# Designing a nanobody against a Brucella/Ochrobactrum MarR-type protein

The starting design is a 118-residue nanobody (VHH) against an HTH marR-type domain-containing protein from the Brucella/Ochrobactrum group. All structures and outcomes here are model predictions, plausible but unconfirmed by experiment.

Target: MTDIDYQVLAEWRYRSRRFMSFSATAAEAEGLPPQQHQALLAIKASGPDKLMTVSTLAERLVVAPHTATELTGRLVAAGLVARVVDLADRRRHTLELTIEAEHILERLSPVHLAEIRELAPKFIDVLIKLNKMANEPE

Starting nanobody: QVQLVESGGGLVQAGGSLRLSCVVSGSFSRMLQMGWYRQAPGKQRELVAAINDRGSTYYVDSVKGRFTISKDNAKKTVYLQMNSLKPEDTADYFCNLLFIEGIILRVWGQGTQVTVSS

A model of the two together, with the target as the first chain:
């Protein structure tokens, strides 16, 4: 490990933290805890044709199963998610967004995309350096 | 058994209008939400408009001001009025119902094709 290797690792972590801090602040301005925002986005991205279960949500958010269960419970209590059973396959409960959650995502997604555009050149620079490290012998 | 039957699709010129209908048959305790989704070839099915049991509505940005969702509880029917149609609105349109019968259940219709020619 060289000093340059440490600098690249630290820069990647810094740029990632900057985006996550922005995202958390934007979600909280809408009254939405950041983890709840991440869950709503994961459910929206799966669409109605894929089965978004609590187990899949845990995987997408990289959290323990009990954490996803508790998060789902809070989202249901907040009126943002419904647990539904497909009439054609009653074995699985899927997660669907309510109209209220759709409106929240409609407000949040453009500001997140705008921030990604602002950060993209710096992220690209770091990713290029990391890709060079991955392709070089140790 | 709860079923959805869509009607009103067809071929229409750009700038024209269509009204889709979704008739619910069968019994259930309470409707929570009905929605219209669409799927263009090669794309994921997307929500177009929805209405819940409180009358609150949602529209995707691309149809705001052009499409109107409404319901008639006496007829157990949901409508999608589509005005100022564009070729990009061409898709299969599916009705979706979330309802309570002990648990929350979801049912889909078979779909109706809307084709908008330029």
């Amino acid at each position: 490990m060289t000093d340059i290797d440490y600098q690249v690792l630290a820069e990647w972590r810094y740029r990632s933290r900057r985006f996550m801090s922005f995202s958390a602040t934007a979600a909280e301005a809408e009254g939405l805890p950041p983890q709840q925002h991440q869950a709503l986005l994961a459910i929206k991205a799966s669409g109605p044709d894929k089965l978004m279960t609590v187990s899949t949500l845990a995987e997408r958010l990289v959290v323990a199963p009990h954490t996803a269960t508790e998060l789902t419970g809070r989202l249901v209590a907040a009126g943002l998610v419904a647990r539904v059973v497909d009439l054609a396959d009653r074995r699985r409960h899927t997660l669907e967004l309510t109209i209220e959650a759709e409106h929240i995502l409609e407000r949040l997604s453009p500001v997140h995309l705008a921030e990604i555009r602002e950060l993209a050149p710096k992220f690209i620079d770091v990713l290029i350096k990391l890709n060079k490290m991955a392709n070089e012998p140790e | 058994q709860v079923q959805l039957v869509e009607s009103g699709g067809g071929l229409v010129q750009a700038g024209g209008s269509l009204r889709l209908s979704c008739v619910v048959s069968g019994s259930f305790s309470r409707m929570l939400q009905m929605g219209w989704y669409r799927q263009a070839p090669g794309k994921q099915r997307e929500l177009v408009a929805a209405i819940n049991d409180r009358g609150s509505t949602y529209y995707v940005d691309s149809v705001k001001g052009r499409f109107t969702i409404s319901k008639d509880n006496a007829k157990k029917t949901v409508y999608l009025q589509m005005n100022s149609l564009k070729p990009e609105d061409t898709a299969d349109y599916f009705c979706n119902l979330l309802f309570i019968e002990g648990i929350i259940l979801r049912v889909w219709g078979q779909g109706t094709q809307v084709t908008v020619s330029s």

Numbering runs sequentially along each chain, without an antibody scheme.

The binder's CDR3 lies along a target strand and the loop after it, where binder Ile104 and Arg106 make backbone hydrogen bonds to target Val85 and Leu87. The binder's Gln33, Ala50, Asn52 and Tyr58 surround Ile99 on a target helix. Its framework residues Tyr37, Arg45 and Trp108 rest against Pro48 in a target loop.

Each trial makes swaps in the best design so far, the incumbent, and is compared with it.

## Trial 1: L105N and R106F

Swapping L105N and R106F in CDR3 is expected to hurt badly, and the model finds no reliable pose. In the incumbent, binder Leu105 leans on target Val85, while binder Arg106 forms salt bridges with target Asp86 and Glu96. Phenylalanine cannot balance those acids, and asparagine is a poor partner for valine. Either could be responsible.

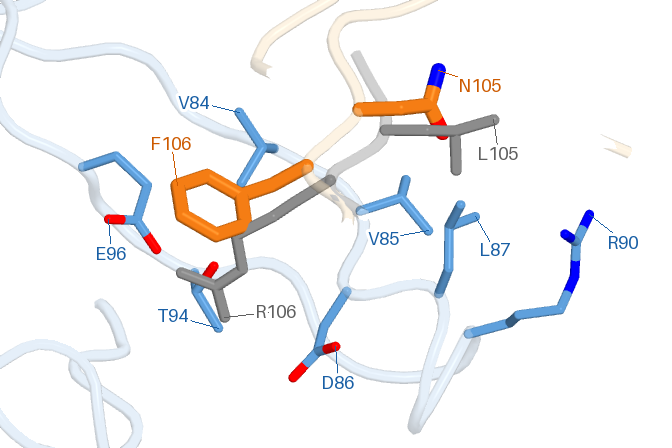
R106F and L105N near target Val85, Asp86 and Glu96, with old side chains gray, new ones orange and target residues blue. Each close-up shows one of several predicted models, with close polar atoms joined by dashes; the text goes by what most predictions agree on, which may be fewer bonds.

## Trial 2: R54N

The CDR2 swap R54N scores about level with the incumbent, which stays. Binder Arg54 only grazes target Glu100, and asparagine makes no consistent target contact. The positive charge seems to contribute little at this stage.

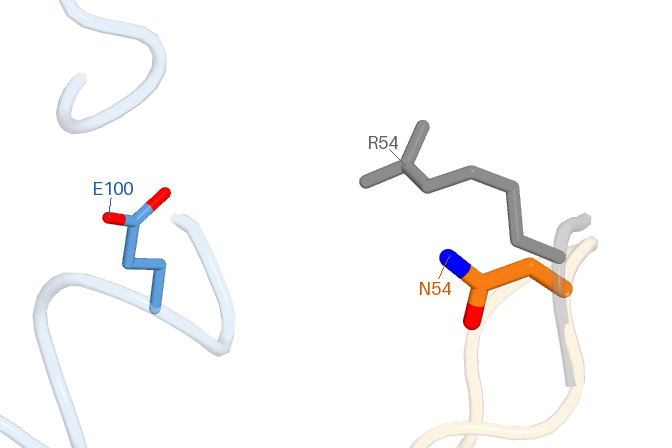
R54N beside target Glu100.

## Trial 3: N52W and R106Y

With N52W and R106Y, the design is far less likely to bind, by the model, and cannot be placed with confidence. Tryptophan may crowd target Ile99, which binder Asn52 touches. Tyrosine at binder position 106 can hydrogen bond but has no positive charge for target Asp86 and Glu96. Both arginine replacements come with a second swap, so the case against them is circumstantial.

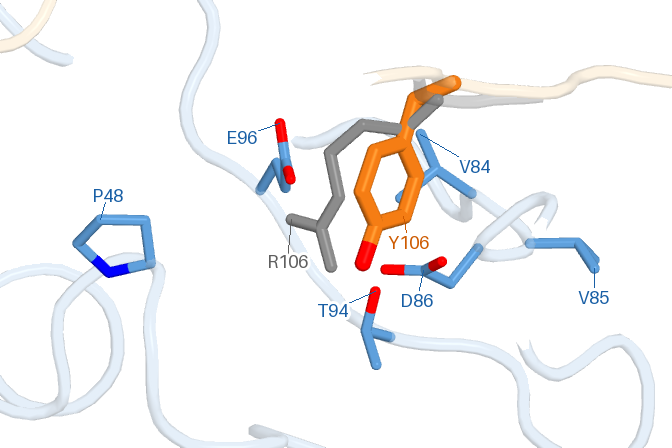
R106Y near target Asp86 and Glu96, with the variant overlaid on the earlier design's pose.

## Trial 4: Q33Y and Y58V

Q33Y plus Y58V underperforms in silico by a wide margin, leaving no trustworthy pose. Binder Gln33 in CDR1 meets target Ile99, and binder Tyr58 in CDR2 covers target Ile99, Glu102 and His103. Valine is probably too short to span that helix face, while a new ring at position 33 may not fit.

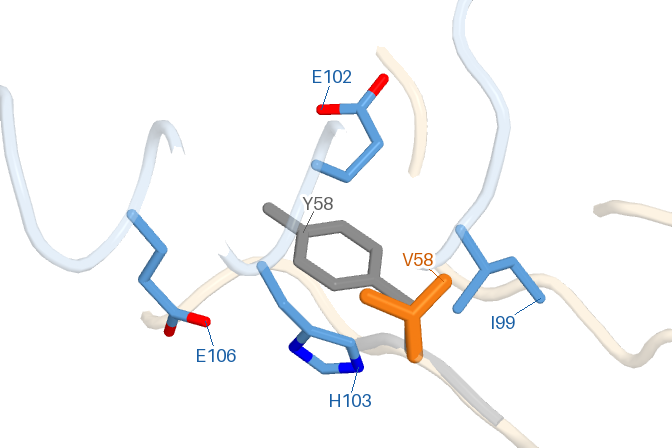
Y58V near target Ile99, Glu102 and His103, superimposed on the earlier design's pose.

## Trial 5: S56E and I104L

Combining S56E and I104L makes little predicted difference, so neither is kept. Binder Glu56, like the serine before it, just brushes target Ile99. Binder Leu104 preserves isoleucine's contact with target Val84 and its backbone bond to target Val85, as one might expect from an isomer.

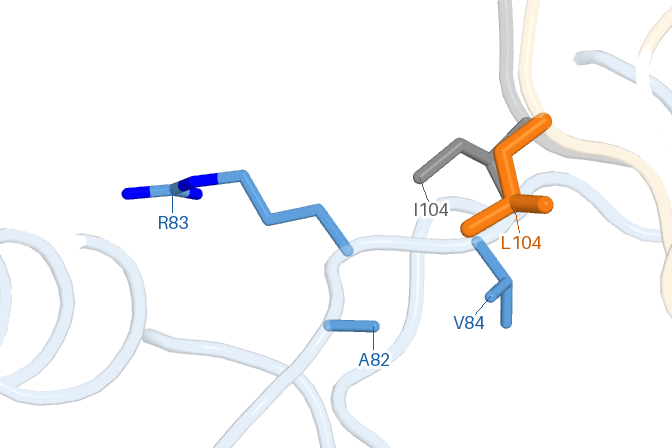
I104L beside target Ala82, Arg83 and Val84.

## Trial 6: I104T

I104T alone is superior by the score and becomes the incumbent. Binder Thr104 keeps the same contact with target Val84 and backbone bond to target Val85, so the contacts do not explain the gain. Threonine retains the beta branching that suits a strand while being smaller and more polar, which might help at a partly exposed site.

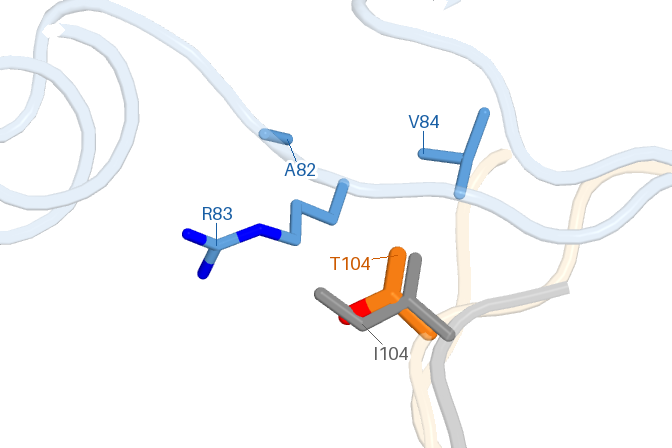
I104T next to target Ala82, Arg83 and Val84.

## Trial 7: T57Q and Y58K

The CDR2 pair T57Q and Y58K is markedly inferior by the score. Binder Gln57 retains the backbone hydrogen bond to target His103. Binder Lys58 still touches target Ile99 and Glu102 and gains a salt bridge with the latter, but loses the ring's packing against target His103.

Farther away, binder Tyr37 and Arg45 come off target Pro48, and Arg45 loses a backbone hydrogen bond to target Asp49. The whole binder may have shifted, a cost that a new salt bridge need not repay.

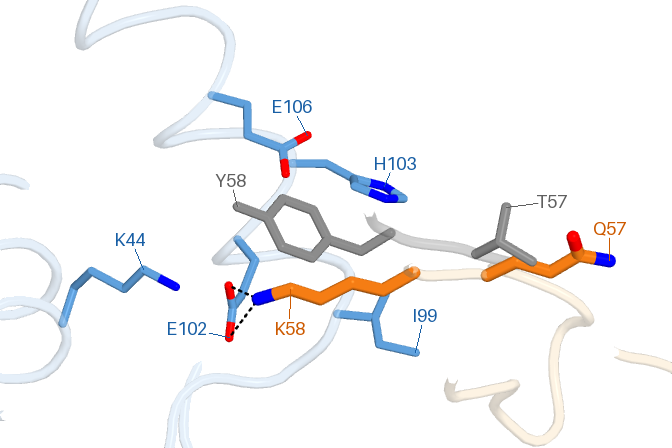
Y58K and T57Q near target Ile99, Glu102 and His103.

## Trial 8: Y58Q and L98I

Y58Q with L98I is expected to hurt, though less severely. Binder Gln58 keeps contact with target Ile99 and Glu102 and hydrogen bonds to target Glu106, but it too leaves target His103 uncovered. In CDR3, Ile98 hardly reaches target Val84, which leucine rested against, and binder Arg106 stops packing against target Glu96. Looser packing at either site could account for the decline.

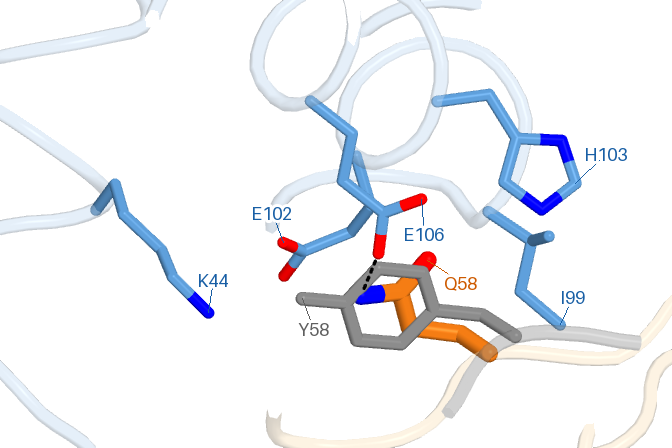
Y58Q facing target Ile99, Glu102, His103 and Glu106.

## Trial 9: L98F and T104G

Together, L98F and T104G underperform heavily in silico, with no dependable pose. Both original binder residues touch target Val84. Phenylalanine adds rigid bulk there, while glycine removes a side chain and may loosen the backbone that pairs with target Val85.

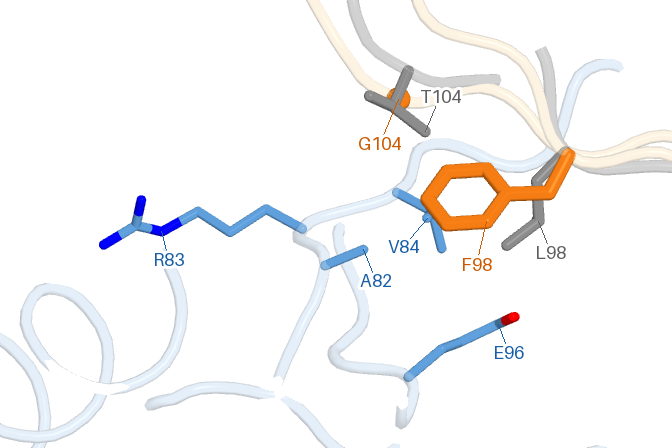
T104G and L98F near target Val84 and Glu96, with the variant laid over the earlier design's pose.

## Trial 10: A50Y

The single swap A50Y makes binding much less likely, by the model, which settles on no convincing pose. Binder Ala50 in CDR2 presses its methyl group against target Ile99. A tyrosine ring probably has no room there, and this time no second swap clouds the result.

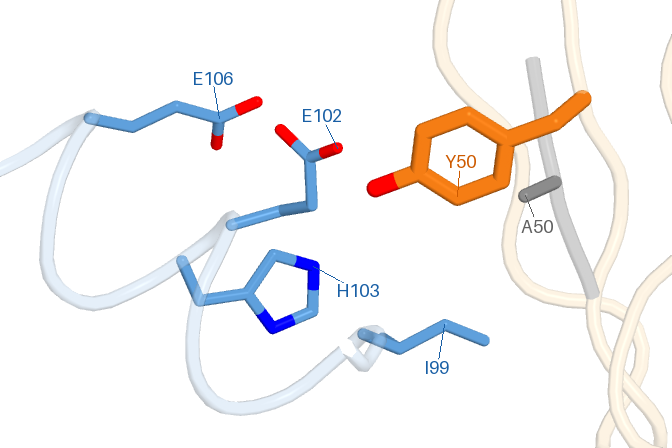
A50Y near target Ile99, Glu102, His103 and Glu106.

## Trial 11: N52L and L105V

By the score, N52L with L105V is far inferior, and its placement is uncertain. Leucine at binder position 52 looks a natural partner for target Ile99, but asparagine's polar group may help shape CDR2. Valine at binder position 105 may fall short of target Val85. Staying hydrophobic does not guarantee a fit.

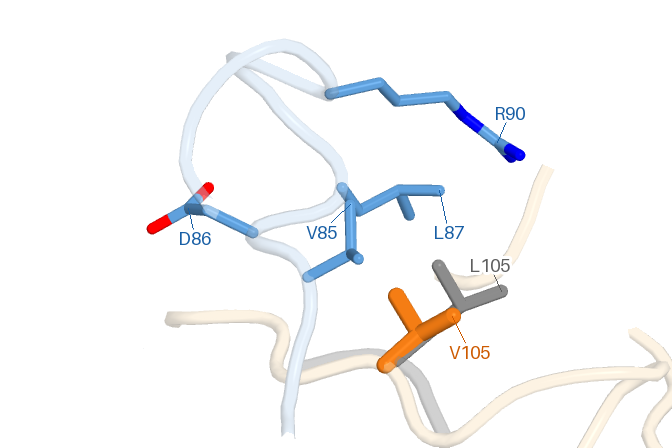
L105V near target Val85, Leu87 and Arg90, overlaid on the earlier design's pose.

## Trial 12: T57K

T57K is expected neither to help nor to hurt, and is not carried forward. Binder position 57 hydrogen bonds to target His103 through its backbone, which lysine does equally well. This tolerance hints that Y58K was the costlier swap in trial 7, although glutamine at 57 is never tested alone.

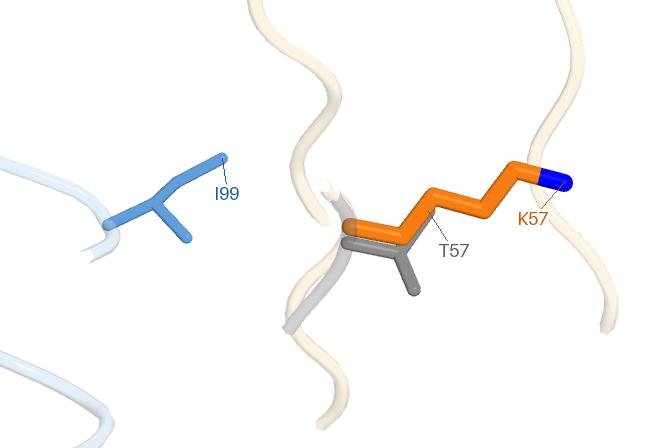
T57K near target Ile99.

## Trial 13: Y58F and L105Y

Y58F and L105Y together outperform the incumbent in silico and both carry forward. Binder Phe58 keeps a ring over target Ile99, Glu102 and His103 and adds contact with target Glu106, suggesting that the hydroxyl is dispensable. Binder Tyr105 takes over leucine's packing against target Val85.

Elsewhere, binder Gln33 gains a hydrogen bond to the backbone of target Ile99, while binder Leu98 eases away from target Val84. Neither swap can be credited separately.

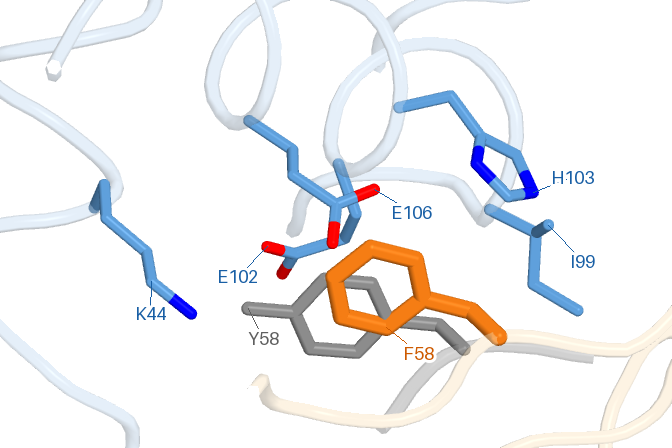
Y58F against target Ile99, Glu102, His103 and Glu106.

## Trial 14: I51P and Y59N

Introducing I51P and Y59N in CDR2 is expected to hurt greatly, and no credible pose emerges. Binder Ile51 and Tyr59 only skim target Ile99 and Glu106, respectively, so lost contacts explain little. The damage may be internal: proline removes a backbone hydrogen bond donor, and both original residues probably support the fold around CDR2.

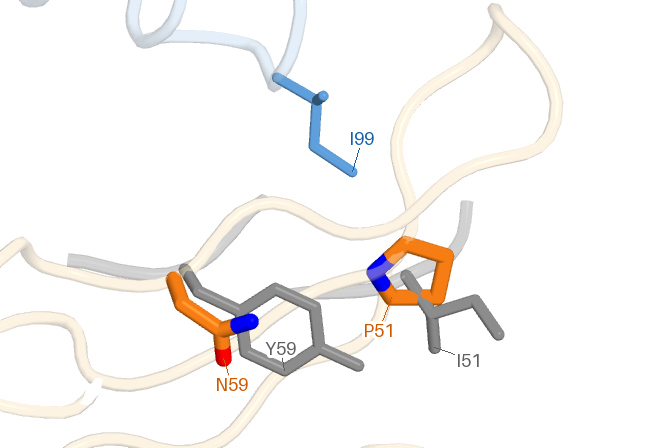
I51P and Y59N near target Ile99, with the variant superimposed on the earlier design's pose.

## Trial 15: Q33M and L98R

With Q33M and L98R, the design is more likely to bind, by the model, and replaces the incumbent. Binder Met33 gives up glutamine's hydrogen bond but keeps a nonpolar contact with target Ile99. Binder Leu98 has been only grazing target Val84 and Glu96. Arginine lies against that valine, forms a salt bridge with the glutamate and hydrogen bonds to the backbone of target Leu97. Its long stem and charged tip seem well matched to this mixed surface, though Met33 may share the credit.

Binder Tyr105 now packs against and hydrogen bonds to target Arg90, and binder Arg106 bonds to the backbone of target Pro48. Binder Arg45 loses its backbone bond to target Asp49.

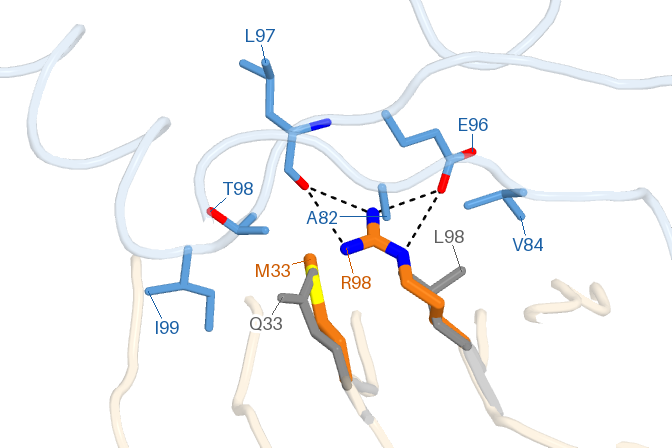
L98R and Q33M near target Val84, Glu96, Leu97 and Ile99.

## The resulting design

The best design overall carries Q33M, Y58F, L98R, I104T and L105Y. It is far superior to the start by the score, and its interface is predicted with confidence.

Final nanobody: QVQLVESGGGLVQAGGSLRLSCVVSGSFSRMLMMGWYRQAPGKQRELVAAINDRGSTFYVDSVKGRFTISKDNAKKTVYLQMNSLKPEDTADYFCNLRFIEGITYRVWGQGTQVTVSS

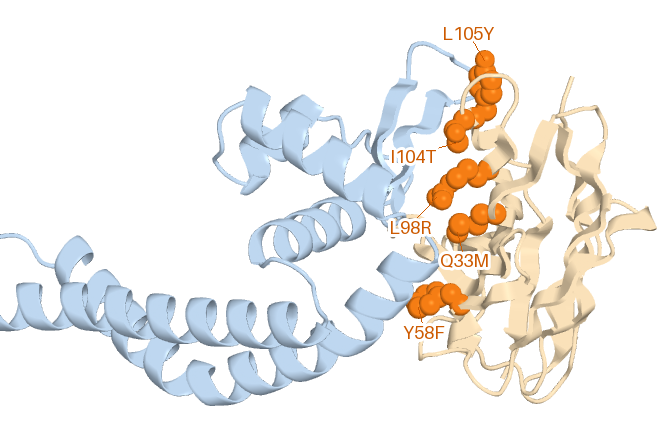
The whole final complex, with the target pale blue, the binder pale orange and side chains that differ from the start as orange spheres.

## What this target wants from a binder

Along the target strand, the predictions favor backbone pairing from binder positions 104 and 106, with threonine preferred at 104. They favor arginines at binder 98 and 106 for the acidic patch of target Asp86 and Glu96, and a tyrosine at binder 105 covering target Val85, Leu87 and Arg90.

On the target helix, they favor an aromatic ring at binder 58, with a small Ala50, the original Asn52 and a flexible Met33 around target Ile99. The binder's framework keeps Tyr37, Arg45 and Trp108 on target Pro48, and salt bridges from Arg45 to target Asp49 and from Lys64 to target Glu106. Binder positions 54, 56 and 57 appear more forgiving, although Arg54 ends up paired with target Glu100.

The clearest thing to avoid is bulk at binder position 50. On the weaker evidence of paired swaps, the predictions also disfavor losing the ring at binder 58 or the charge at 106, replacing Asn52, shrinking 105, and putting glycine at 104 or proline at 51.